# Nanobody designs against a Nocardia holo-[acyl-carrier-protein] synthase

Target sequence: MTAAHVGVDLVFQPEFEQVVARHGQRFLHRVFTDTERAYCAAQGAAGPASLAARFAAKEATFKALASAVPTLRWREIETVSRDDGRPVLRLHEHTRAAALAHGCVGSSISLSHDGDYAIAMVALHFTTPIDPL

Starting nanobody (VHH): QVQLQESGGGLVQAGGSLRLSCAASGSISSILDMGWYRQAPGKQRELLASIESDGGTEYADSVKDRFTISRDNAKNTVYLQINSLKPEDTAVYYCNSYTLGRGEPPEDYWGQGTQVTVSS

The site is largely helical. It combines the target's arginines R26, R30 and R75, a hydrophobic surface including F27, F55, F62, L72 and W74, and the charged residues E59 and K63. Numbering is sequential along each chain, with no antibody scheme, and all replacements are in the binder. Structures and outcomes alike are computed, not measured.

## 1. L32E

Bottom line on L32E: much poorer predicted binding. In the starting design, this CDR1 leucine packs against target R30 and W74. Glutamate gives no reliable pose, which suggests that a nearby arginine cannot make up for lost nonpolar packing.

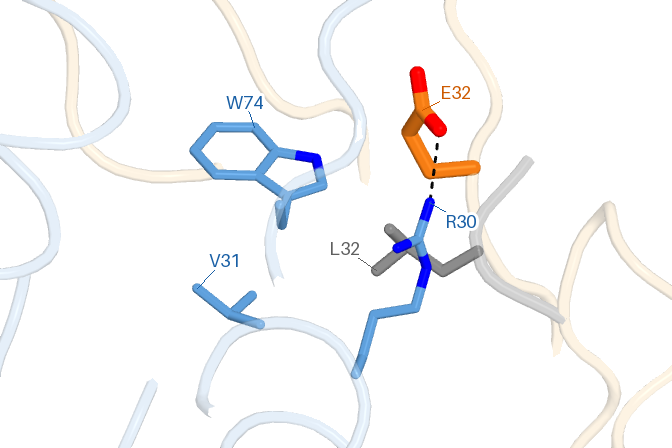
L32E beside target R30, V31 and W74, with the old side chain gray, the new one orange and target residues blue. Only one of the repeated predictions is pictured each time, with dashes for its possible hydrogen bonds; the description keeps to bonds found in a majority of the models.

## 2. L100Y

With L100Y, the binder's modelled hold on the target loosens sharply. The CDR3 leucine rests against target F55 and W74, while the tyrosine variant cannot be placed with confidence. A larger, rigid ring with a polar tip may fit poorly among these aromatics.

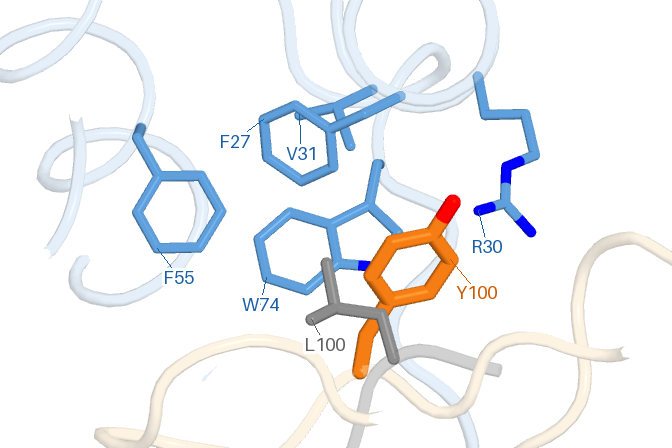
L100Y near target F27, F55 and W74.

## 3. L32F and D54R

L32F with D54R leaves the predicted hold far looser than the running best's. Binder L32 packs on target R30 and W74, whereas D54 in CDR2 has no steady partner. No dependable pose emerges. Added bulk or a positive charge near the target's arginines could be responsible.

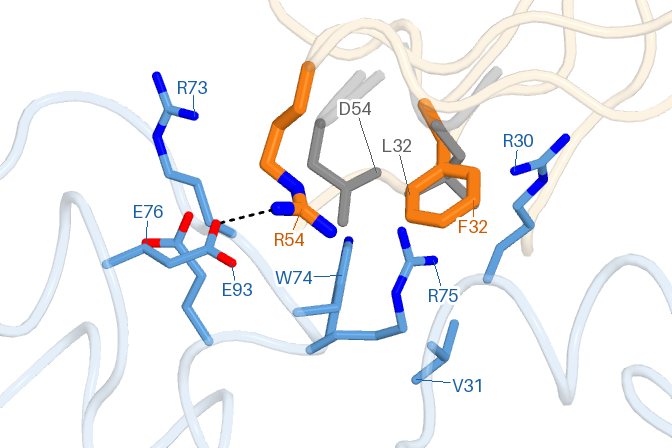
L32F and D54R with target R30, W74, R73 and R75.

## 4. D108E

The D108E variant's predicted affinity increases. Aspartate and glutamate at this CDR3 position both form a salt bridge with target R26, so the contacts alone do not explain the gain. The extra methylene may let the charges meet more comfortably. D108E enters the running best.

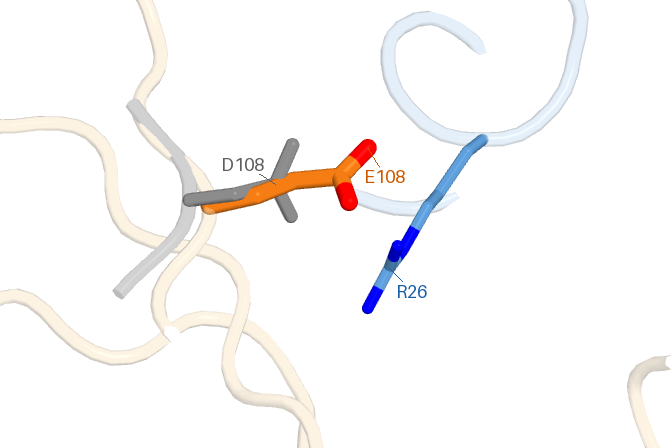
D108E beside target R26.

## 5. D33W and P106L

Bottom line on D33W with P106L: far weaker computed binding. Binder D33 in CDR1 pairs with target R26 and R30, and P106 in CDR3 nestles against target V19, H23 and F27. The variant has no trustworthy pose. It removes both a charge and a backbone constraint, and either could matter.

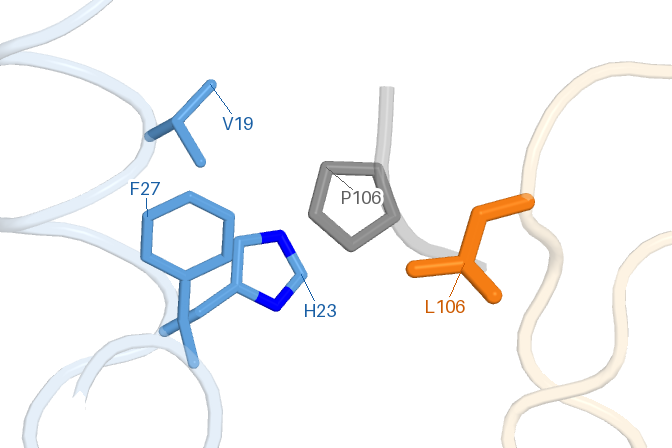
P106L, laid onto the earlier design's pose, near target V19, H23 and F27.

## 6. E52Q and P106I

With E52Q and P106I, the predicted hold slackens greatly. Neutral glutamine in CDR2 still lies against target R30 but loses glutamate's salt bridges to R30 and R75. Isoleucine keeps proline's contacts with target H23 and F27 but misses V19. A new backbone hydrogen bond from binder L100 to target W74 apparently cannot compensate, and neither replacement can be singled out.

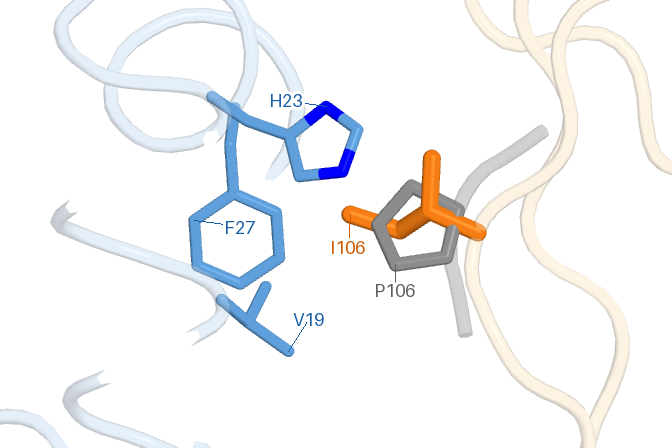
P106I with target V19, H23 and F27.

## 7. Y98E and R102N

Y98E with R102N leaves the modelled hold much looser. In CDR3, Y98 hydrogen-bonds to target H23 and packs on H23, R26 and F27. Binder R102 forms a salt bridge with target E59 and lies across F62 and L72, close to the like charge of K63. The variant's pose is uncertain, perhaps because two smaller polar side chains cover too little of this surface.

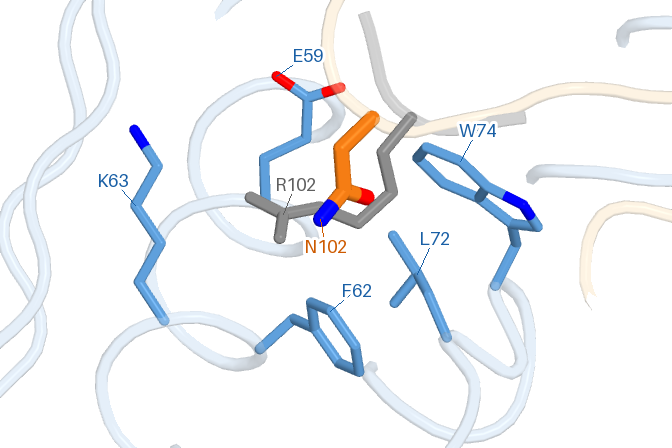
R102N among target E59, F62, K63 and L72.

## 8. Y98Q and R102Y

Predicted affinity decreases for Y98Q with R102Y. Glutamine keeps contact with target R26 and F27 but loses H23. Tyrosine gives up arginine's salt bridge and packs on target E59, F62, K63 and L72. Elsewhere, binder E108 loses its bridge to target R26, although D54 gains one to target R73. This design alone cannot separate the two replacements.

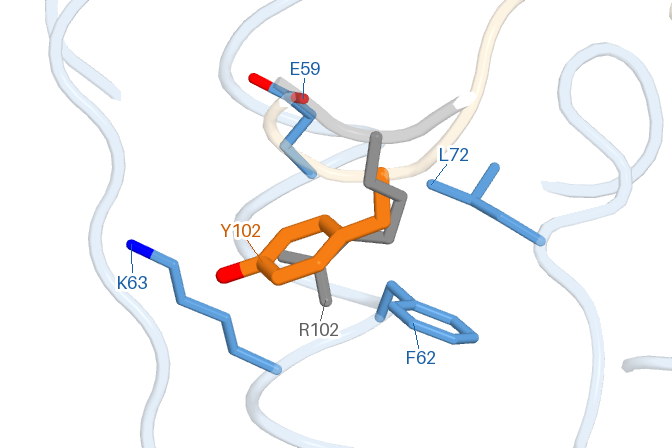
R102Y with target E59, F62, K63 and L72.

## 9. R102Y

Bottom line on R102Y alone: improved predicted binding. The ring again packs on target E59, F62, K63 and L72. Broad packing and relief from repulsion by K63 plausibly outweigh the lost salt bridge. Binder L100 also trades target F55 for F27 and gains a backbone hydrogen bond to W74. The contrast with design 8 points to Y98Q as the liability there. R102Y is carried forward.

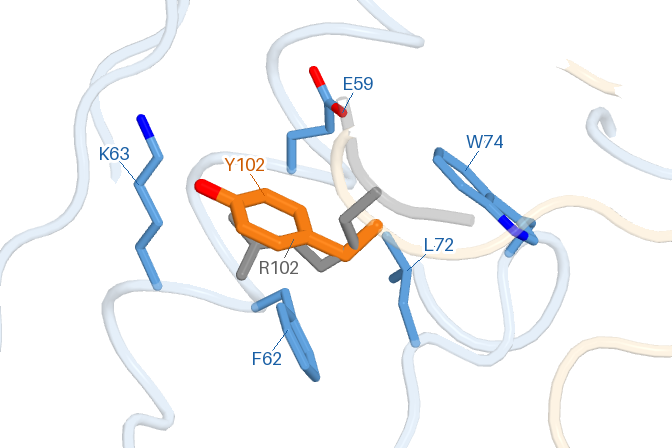
R102Y near target E59, F62, K63, L72 and W74.

## 10. D54E and Y98F

With D54E and Y98F, the computed hold tightens. Binder position 54, by now paired with target R75, keeps that salt bridge as glutamate. Phenylalanine retains the packing on target H23, R26 and F27, so tyrosine's hydrogen bond to H23 appears dispensable. Binder L32 and L100 regain target W74 and F55 respectively, and the backbone of binder G103 hydrogen-bonds to target E59. Both replacements join the running best, with their separate contributions unknown.

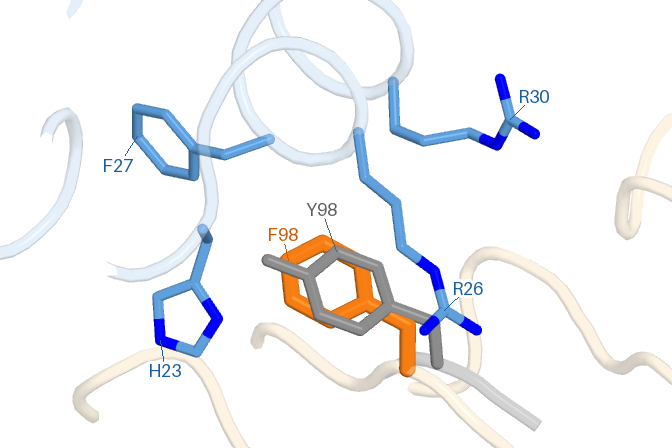
Y98F beside target H23, R26, F27 and R30.

## 11. L100I

L100I leaves the predicted hold looser than the running best's. Isoleucine preserves the packing on target F27 and W74 and the backbone hydrogen bond to W74, but no longer reaches F55. Branching closer to the backbone seems to suit this space less well, even at equal size.

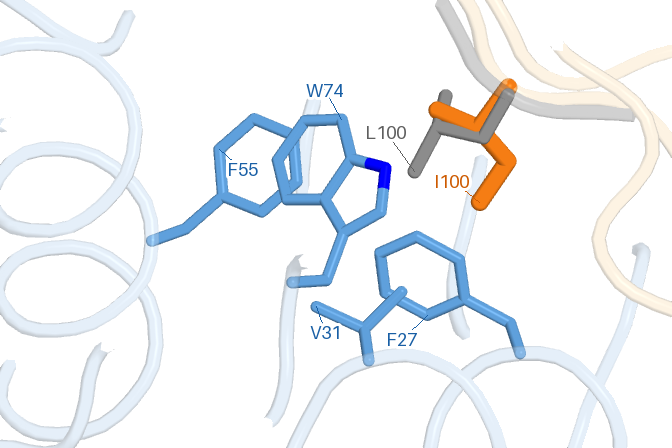
L100I among target F27, V31, F55 and W74.

## 12. D33Q

The D33Q variant's expected affinity falls steeply. Salt bridges to target R26 and R30 give way to a hydrogen bond with R26, though packing on R30 remains. Binder E52 and E54 also lose their bridges to target R75. The charge at position 33 probably anchors the wider network.

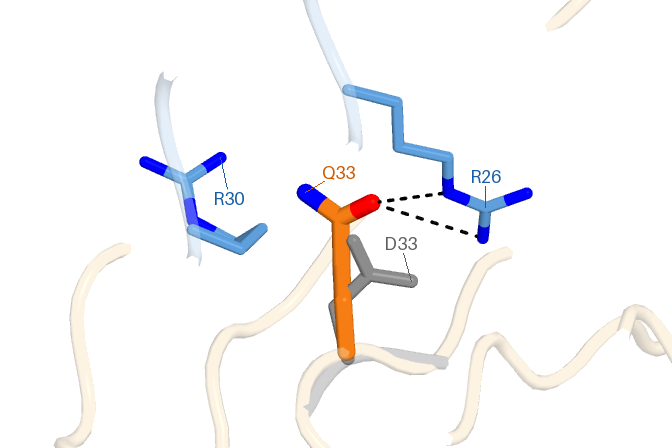
D33Q beside target R26 and R30.

## 13. L100E

Bottom line on L100E: far poorer modelled binding. Leucine's contacts with target F27, F55 and W74 give way to an unresolved pose. Burying a carboxylate among aromatic rings would be costly, which may explain the result.

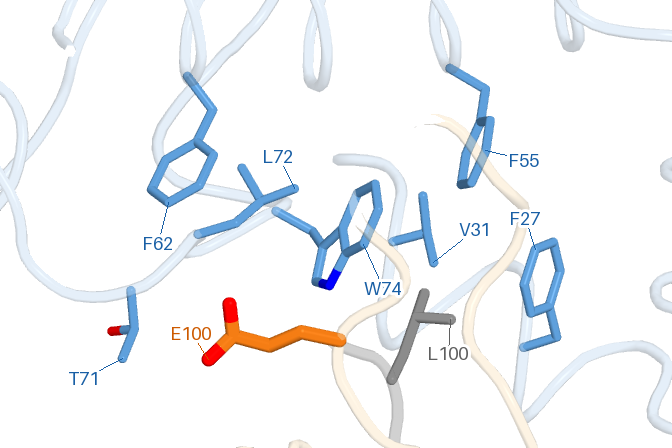
L100E near target F27, F55, F62 and W74.

## 14. S50D and L100W

With S50D and L100W, the predicted hold weakens greatly. Binder S50 in CDR2 only grazes target R30, while L100 sits against target F27, F55 and W74. No convincing pose is found. Crowding by tryptophan would be consistent with design 2, but the new aspartate may contribute.

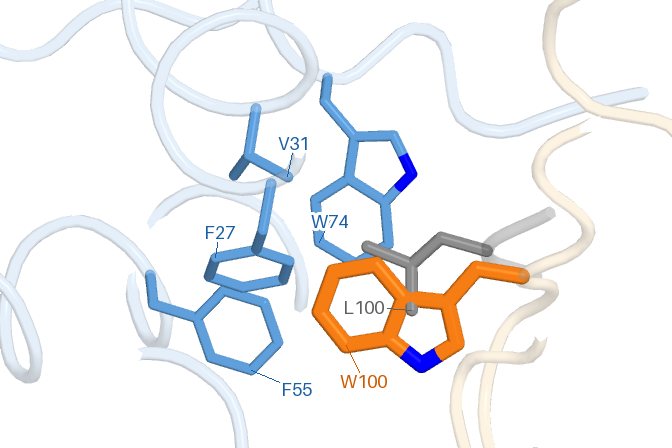
L100W with target F27, V31, F55 and W74.

## 15. L32I and F98S

L32I with F98S leaves the computed hold far looser. Isoleucine keeps target R30 but loses W74. Serine only brushes target R26, where the ring covered H23, R26 and F27. Binder E54 and E108 lose their salt bridges, while Y37, S50 and E58 gain polar contacts with target R26 or R30. Those gains seem a poor exchange, though the cost cannot be assigned to either replacement.

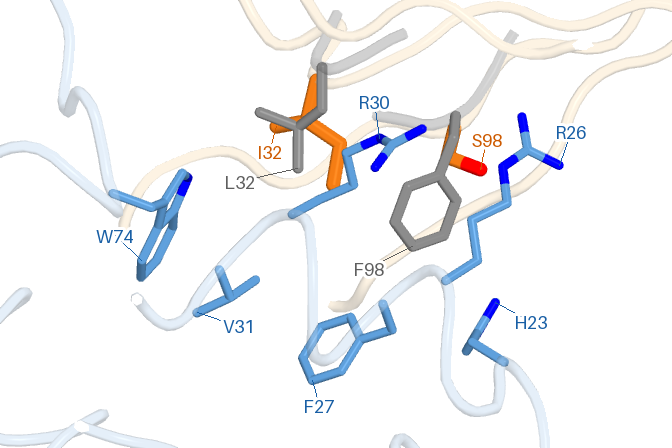
F98S and L32I near target H23, R26, F27, R30 and W74.

## 16. P106S

The P106S variant's predicted affinity decreases. Serine touches and hydrogen-bonds to target H23 but loses V19 and F27, while binder E58 gains a salt bridge to target R30. Proline's nonpolar ring, and perhaps its stiffening of the loop, appears to be worth more.

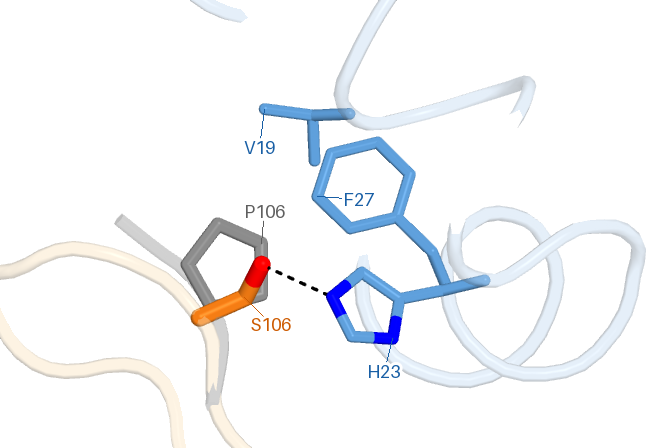
P106S beside target V19, H23 and F27.

## The overall best

Design 10 carries D54E, Y98F, R102Y and D108E. It has a confidently modelled interface and is predicted to bind far better than the starting nanobody.

Final sequence: QVQLQESGGGLVQAGGSLRLSCAASGSISSILDMGWYRQAPGKQRELLASIESEGGTEYADSVKDRFTISRDNAKNTVYLQINSLKPEDTAVYYCNSFTLGYGEPPEEYWGQGTQVTVSS

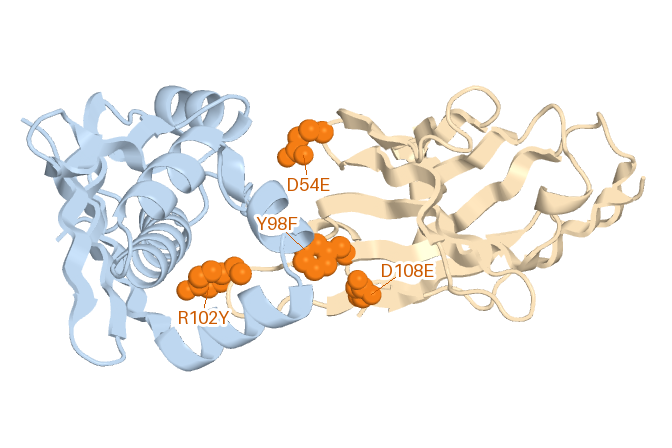
The final complex, with the target pale blue, the binder pale orange and side chains that differ from the start as orange spheres.

## What this target wants

The predictions favor acidic side chains facing the target's arginines: binder D33 at R26 and R30, E52 at R30 and R75, E54 at R75, and E108 at R26. The evidence is most direct for keeping the charge at 33 and for glutamate over aspartate at 108.

They also favor closely fitted packing. Binder L32 meets target R30 and W74, and L100 fits among F27, F55 and W74. An aromatic ring at 98 covers target H23, R26 and F27, and P106 lies against V19, H23 and F27. At 102, tyrosine is preferred to arginine beside target F62 and K63.

The modelled results argue against glutamate at 32 or 100, larger rings or isoleucine at 100, and small polar side chains at 98 or 106. Here, a new hydrogen bond is not expected to repay lost packing or lost salt bridges.